Interviewer: The target is a HEPN domain-containing protein from Bacillota: MYDTSANRSYYAIFHAARAVLALDGLDFKKHSGVISNFQMRYIKTGIFDKQLSNIIKSAFSLRTESDYEDFYVIAKADVETQVKEADIFYHAISEYIHEKNKKEIRTTTLGAYNS

The starting binder is an antibody Fv, numbered sequentially along each chain: VH: EVQLQESGPSLVKPSQTLSLTCSVTGDYFPNYPISWIRKFPGNKLEYMGYITGSGSTNYHPSLKSRISITRDTSKNQYYLQLNSVTTEDTATYYCASDGTIVWGAGTTVTVSS VL: DIVLTQSPATLSVTPGDSVSLSCRASQSVGQSLHWYQQKSHESPRLLIKYATELESGIPSRFSGSGSGTDFTLSINSVETEDFGMYFCQQLDDTPFTFGGGTKLEIK

The predicted pose of the binder on its target:
Amino acid sequence: MYDTSANRSYYAIFHAARAVLALDGLDFKKHSGVISNFQMRYIKTGIFDKQLSNIIKSAFSLRTESDYEDFYVIAKADVETQVKEADIFYHAISEYIHEKNKKEIRTTTLGAYNS
Amino acid sequence: EVQLQESGPSLVKPSQTLSLTCSVTGDYFPNYPISWIRKFPGNKLEYMGYITGSGSTNYHPSLKSRISITRDTSKNQYYLQLNSVTTEDTATYYCASDGTIVWGAGTTVTVSS
Amino acid sequence: DIVLTQSPATLSVTPGDSVSLSCRASQSVGQSLHWYQQKSHESPRLLIKYATELESGIPSRFSGSGSGTDFTLSINSVETEDFGMYFCQQLDDTPFTFGGGTKLEIK
């Protein structure tokens, strides 16, 4: 049950980070490329709080270094923590994307009038 | 688009505090940090520090004892204080948004008796 | 602090020439390097972000290359409007230092 929750939590975190990169026209095939570029472009520059960096790094580490048996055995509290952190991450990213989409719609409308 | 404008005194006496304001207008995105950068005579640029959308700051180590970057989110204004200035602080001061991608017009400050 | 060394300090060219400006970092900055142009009495203008990405609205005669410690800004067929100062900036580690600049001037 919570193996499925951990997988969904990682997926939510990963695709949220990917969506932010896509707003800047960027797409990376490897998960490590998504994570490193999210760090470089949004964390190191202060756009997102370092908490989000810790969340995505922890989620990626847990996914890449565990099989389901190790994950299942070790880490009910860790899975529950990751689920809570995924919610934090996803909402911060969703708010960012929502605000970016408002800005883009407004800019397009002004451009249409001026052209 | 976003516009940034620096304001404050053009002349400050040695040992006083330099206080500048960065006013942000337009389609401002509050998640982007605001940075302060200065350009010395002779075209040398120095990154002074930034304040994040959550209010956290990061300062150049050489300025850390004298610098303060703050904000008033209700006014979309960001503030630089630099204490105990000397003639070596004479520079053009800029604020910038989105990791120095959009820059203000700059304001020249002379530190002189 | 990460030191960025730009060379040459001054580059004298005729419009139509192609030029390359160098920025070398004291340690690897990956691709976290920006290039700016600054003309007299103006604010810096972003040309290239993250070493190679041309900023929107910048002419395609500008390009950037490199990663790690060695970076190049290239201008293919310099125009009269391109004369001025050019700076690199690293964004890998705070403080986000700038290079000393290259002055591009008319011969």

Where does it sit?

Designer: Across the target's K44 to F48 loop and neighbouring helices. The heavy chain meets G46, I47 and the Y96 to K103 stretch; the light chain meets M40, R41 and K44. All structures and changes in binding here are computed, not measured.

Interviewer: Each step modifies the best design so far, the reference. Take heavy-chain P33M+Y50W with light-chain Q31M+D92Y. P33 rests on target G46 and I47, Y50 has no steady contact, Q31 grazes M40, and D92 salt-bridges K44. If built, would this beat the reference?

Designer: Probably not; it is predicted to fall far short, with no reliable pose. Losing the proline's fit or the salt bridge could be responsible.

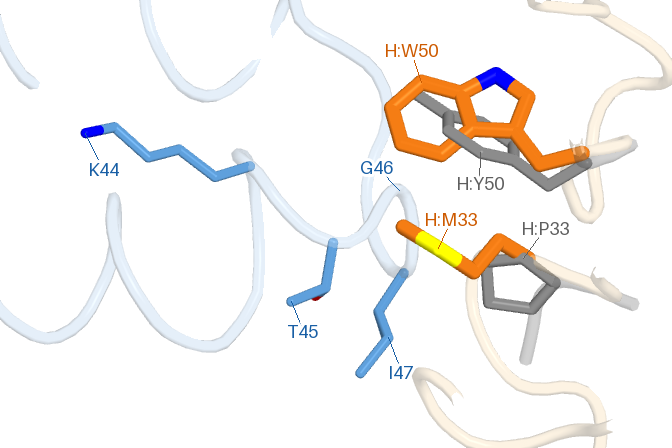
Heavy-chain P33M+Y50W near target K44 to I47, with old side chains gray, new ones orange and target residues blue. Dashes in these pictures mark polar contacts in a single prediction; the discussion ignores those that don't recur across predictions.

Interviewer: Heavy-chain N31H replaces an asparagine lying against target Y96. How does it fare?

Designer: Better, in the model, and it becomes the reference. Histidine touches both Y96 and E99, although heavy-chain Y32 loses its contacts with Y96. A ring probably covers more of this helix.

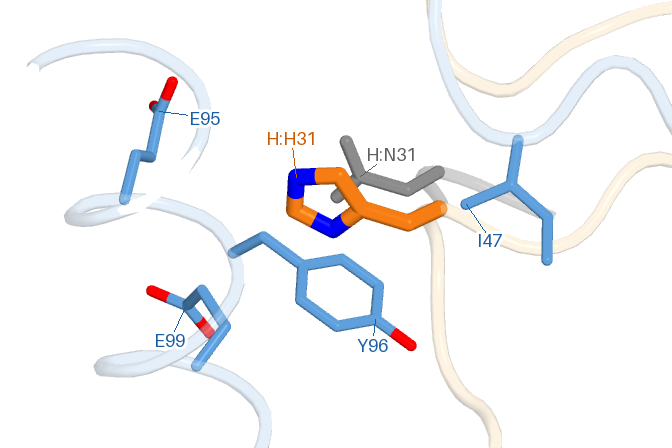
Heavy-chain N31H beside target Y96 and E99.

Interviewer: Consider heavy-chain P33A with light-chain Y50N+L91E. P33 sits on target G46 and I47, Y50 on M40 and R41, and L91 brushes K44. Is that an improvement?

Designer: No, a large predicted regression, without a dependable pose. Shrinking two packing residues may remove too much surface.

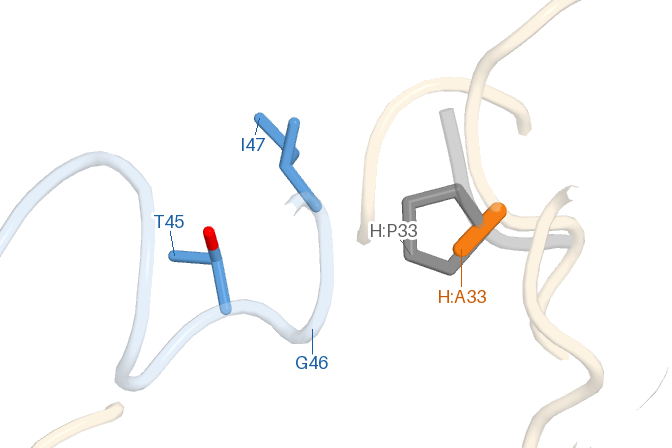
Heavy-chain P33A near target T45, G46 and I47.

Interviewer: Now heavy-chain Y28D+F29L+P33R with light-chain Q31R. Y28 has a backbone hydrogen bond with target K103, F29 lies against Y96, E99 and K100, P33 covers G46 and I47, and Q31 skims M40. Would you expect these to help?

Designer: No, they should hinder engagement badly; no convincing pose emerges. Arginine may be too bulky for the proline's place, though P33 is never replaced alone.

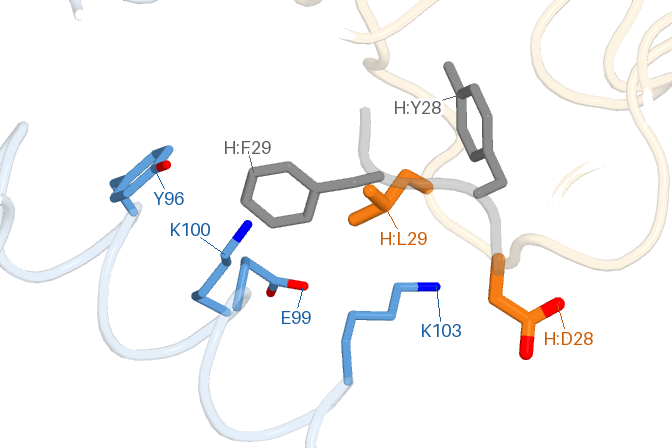
Heavy-chain Y28D+F29L near target Y96, E99, K100 and K103.

Interviewer: Take heavy-chain H31F+D98N with light-chain F96Y. H31 touches target Y96 and E99, D98 has no steady partner, and F96 grazes K44. Is an improvement predicted?

Designer: Yes, and all three carry forward. F31 packs against target F48, E95, Y96 and E99. N98 hydrogen-bonds to the T45 backbone, and light-chain Y96 to the K44 backbone. Broader aromatic packing and new donors for the loop could each contribute.

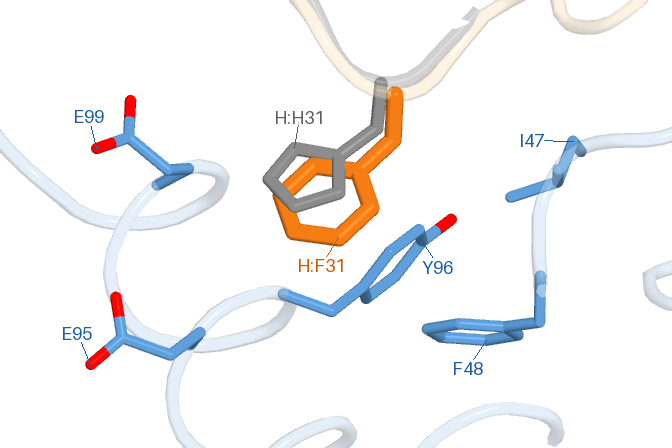
Heavy-chain H31F among target F48, E95, Y96 and E99.

Interviewer: Heavy-chain Y32Q replaces a tyrosine that leans on target I47 and hydrogen-bonds to K100. How does it stack up?

Designer: Behind the reference, by prediction. Glutamine only brushes target Y96, and heavy-chain D27 gains a backbone hydrogen bond with K103. Tyrosine probably suits this spot by combining a nonpolar face with a polar tip.

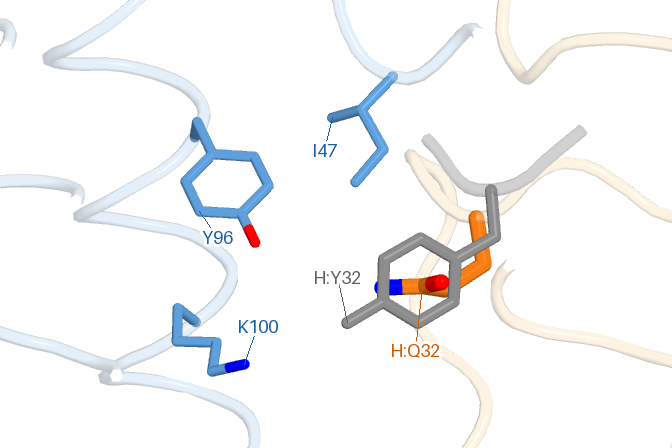
Heavy-chain Y32Q near target I47, Y96 and K100.

Interviewer: Suppose heavy-chain F31T+Y32R with light-chain S32I were built. F31 fills the patch around target F48, Y32 meets I47 and K100, and S32 grazes M40. Would it win?

Designer: Probably not; it is modelled as far weaker, with no trustworthy pose. Two neighbouring rings disappear, and arginine may repel K100.

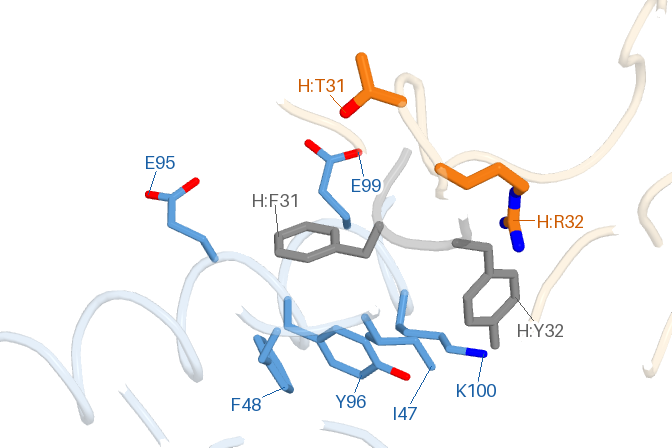
Heavy-chain F31T+Y32R near target I47, F48, Y96 and K100.

Interviewer: Next come heavy-chain Y32I+N98K with light-chain Y50D+Y96F. In order, the old residues contact target I47 and K100, the T45 backbone, M40 and R41, and the K44 backbone. How does this fare?

Designer: Far worse, the prediction says, and the pose is uncertain. Removing packing and hydrogen bonds across both chains is the likely cause.

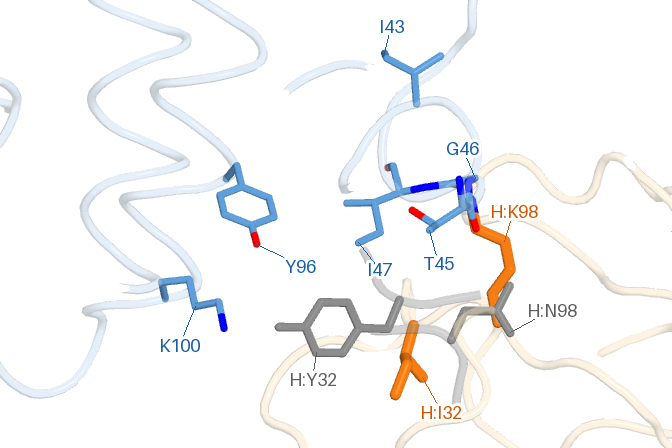
Heavy-chain Y32I+N98K near target T45, I47 and K100.

Interviewer: Take heavy-chain F31L with light-chain Y50E+D92A. F31 occupies the target's F48 patch, Y50 covers M40 and R41, and D92 pairs with K44. Does binding improve?

Designer: No, it is expected to regress sharply, leaving no credible pose. Glutamate might complement R41 but would cover M40 poorly, and alanine cannot form a salt bridge.

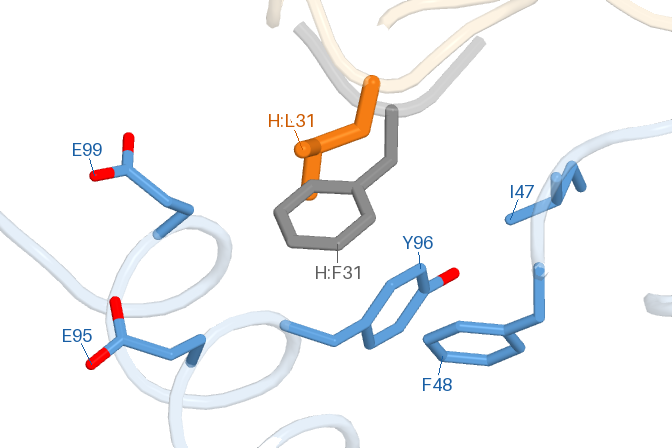
Heavy-chain F31L near target F48, E95, Y96 and E99.

Interviewer: Heavy-chain F29G removes a ring lying against target Y96, E99 and K100. Would you expect that to help?

Designer: No, it should hinder engagement greatly. Glycine hardly reaches E99 and K103. Heavy-chain S56 gains a hydrogen bond to target D49, but F31 loses F48, and Y32 loses I47 and K100. Glycine's flexibility may unsettle the whole binding loop.

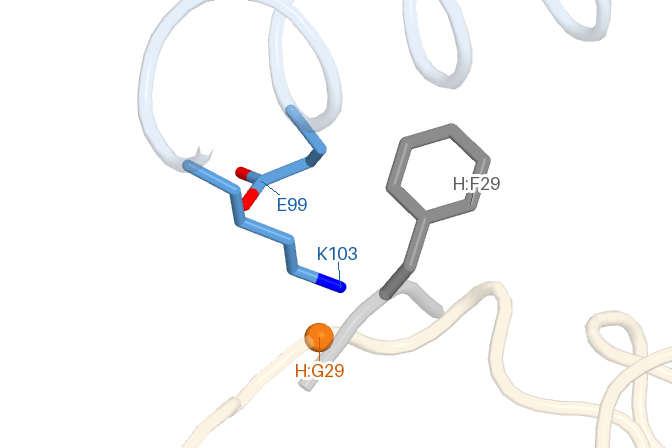
Heavy-chain F29G near target E99 and K103.

Interviewer: Light-chain E53M replaces the glutamate salt-bridged to target R41. Is it predicted to improve on the reference?

Designer: No, it is a big step backward, with no reliable pose. Methionine is uncharged and this is the only replacement, so the charge pair appears important.

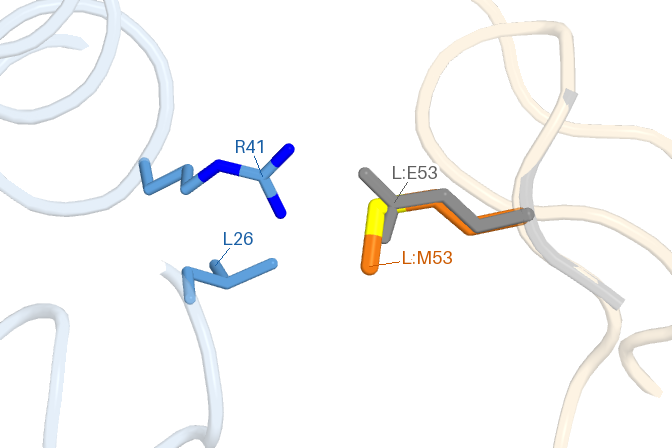
Light-chain E53M near target L26 and R41.

Interviewer: Light-chain Y50W enlarges the ring resting on target M40 and R41. How does it stack up?

Designer: Roughly level in predicted binding, so tyrosine stays. Tryptophan keeps both contacts and adds T45, while heavy-chain D27 meets K103. Either ring seems to provide enough cover.

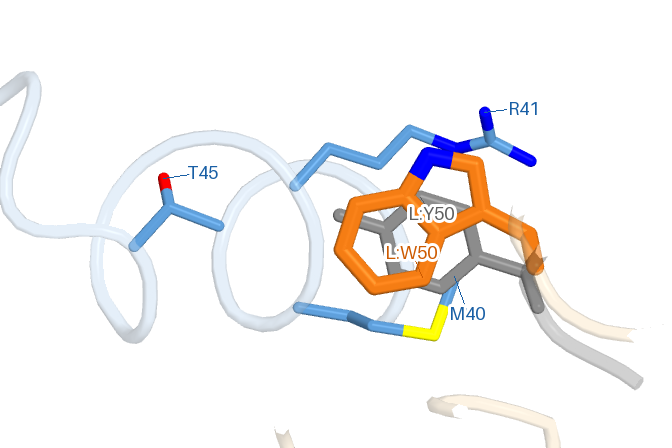
Light-chain Y50W beside target M40, R41 and T45.

Interviewer: Consider heavy-chain F31W+G99S with light-chain D92L. F31 sits in the target's F48 patch, G99 skims I47, and D92 salt-bridges K44. Would this beat the reference if built?

Designer: Probably not; it is computed to fall short. W31 adds I47 and S99 packs against T45. L92 has only a backbone hydrogen bond with K44, whose salt bridge passes to light-chain D93. That substitute may be poorer, or tryptophan too large.

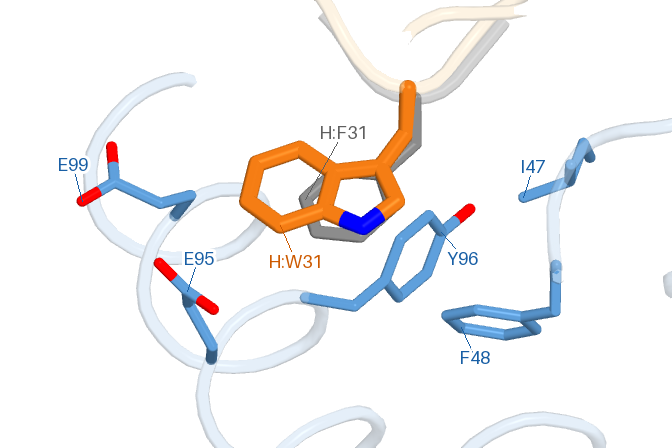
Heavy-chain F31W among target I47, F48, E95, Y96 and E99.

Interviewer: Now heavy-chain F31H with light-chain E53D+L91N+D92N. F31 covers the target's F48 patch, E53 pairs with R41, L91 brushes K44, and D92 pairs with it. How does this fare?

Designer: Much worse by prediction, with no dependable pose. Histidine was compatible with a pose earlier, so I suspect the shortened acid at 53 and the lost charge at 92.

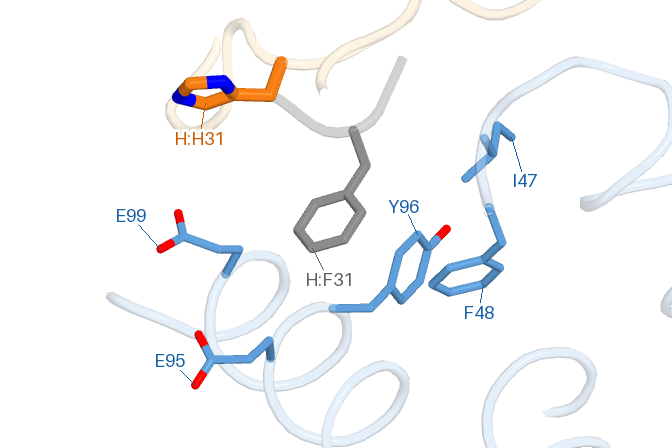
Heavy-chain F31H near target F48, E95, Y96 and E99.

Interviewer: Take heavy-chain F31L+G99F with light-chain Y96L. F31 reaches target F48 and the adjacent helix, G99 grazes I47, and light-chain Y96 bonds to the K44 backbone. Is this an improvement?

Designer: No, a large modelled regression. L31 keeps the helix but loses F48, and L96 has no steady contact. Those losses probably outweigh F99 meeting T45, heavy-chain D27 meeting K103, and a backbone hydrogen bond between light-chain D92 and K44.

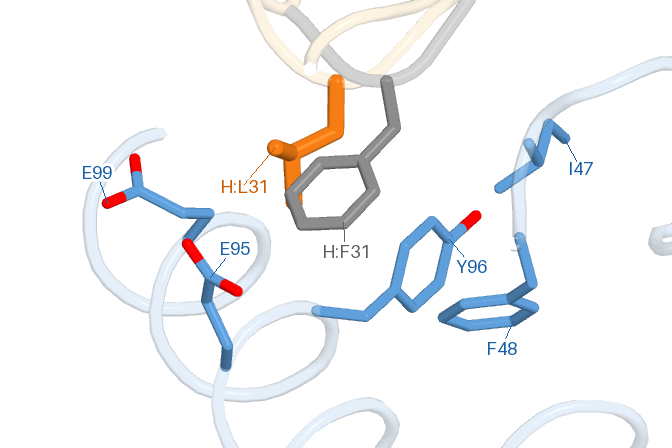
Heavy-chain F31L beside target F48, E95, Y96 and E99.

Interviewer: Consider heavy-chain F29N+G99P+T100F with light-chain Q31L. F29 lies against target Y96, E99 and K100, G99 skims I47, T100 has no steady contact, and Q31 grazes M40. Would you expect these to help?

Designer: Yes, they should help, and all carry forward. P99 packs against T45, light-chain L31 against M40, and heavy-chain Y32 regains packing and a hydrogen bond with target Y96. N29 only brushes its neighbours, and F100 has no steady partner. Added nonpolar contact may explain the gain, though no replacement is isolated. The ring at 29 appears dispensable in this combination.

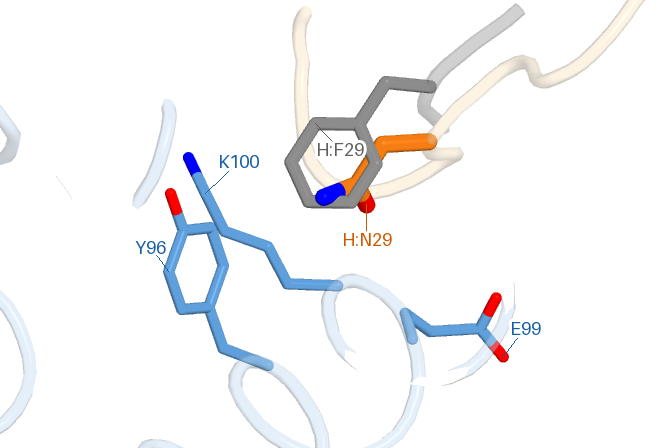
Heavy-chain F29N near target Y96, E99 and K100.

Interviewer: Which design is best overall?

Designer: That one, predicted to bind far better than the start, with a confidently modelled interface. It carries heavy-chain F29N+N31F+D98N+G99P+T100F and light-chain Q31L+F96Y: VH: EVQLQESGPSLVKPSQTLSLTCSVTGDYNPFYPISWIRKFPGNKLEYMGYITGSGSTNYHPSLKSRISITRDTSKNQYYLQLNSVTTEDTATYYCASNPFIVWGAGTTVTVSS VL: DIVLTQSPATLSVTPGDSVSLSCRASQSVGLSLHWYQQKSHESPRLLIKYATELESGIPSRFSGSGSGTDFTLSINSVETEDFGMYFCQQLDDTPYTFGGGTKLEIK

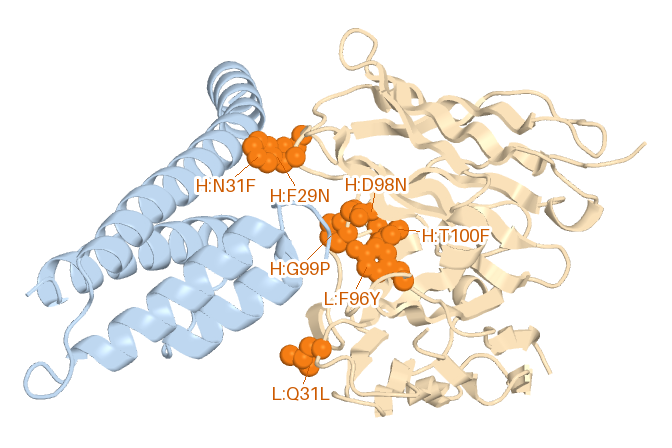
The final complex, with the target pale blue, the binder pale orange and side chains differing from the start as orange spheres.

Interviewer: What does this target want from a binder?

Designer: On the heavy chain, the predictions favor phenylalanine at 31 against target F48 and Y96, tyrosine at 32 for I47 and K100, and proline at 33 over G46 and I47. On the light chain, they favor an aromatic at 50 over M40 and R41, glutamate at 53 for R41, and aspartate at 92 for K44.

With less certainty, because they arrive in groups, they favor donors to the target loop's backbone at heavy-chain 98 and light-chain 96, and nonpolar packing at heavy-chain 99 and light-chain 31. They disfavor glycine at heavy-chain 29, neutralizing light-chain 53, and stripping several packing rings or charge pairs at once.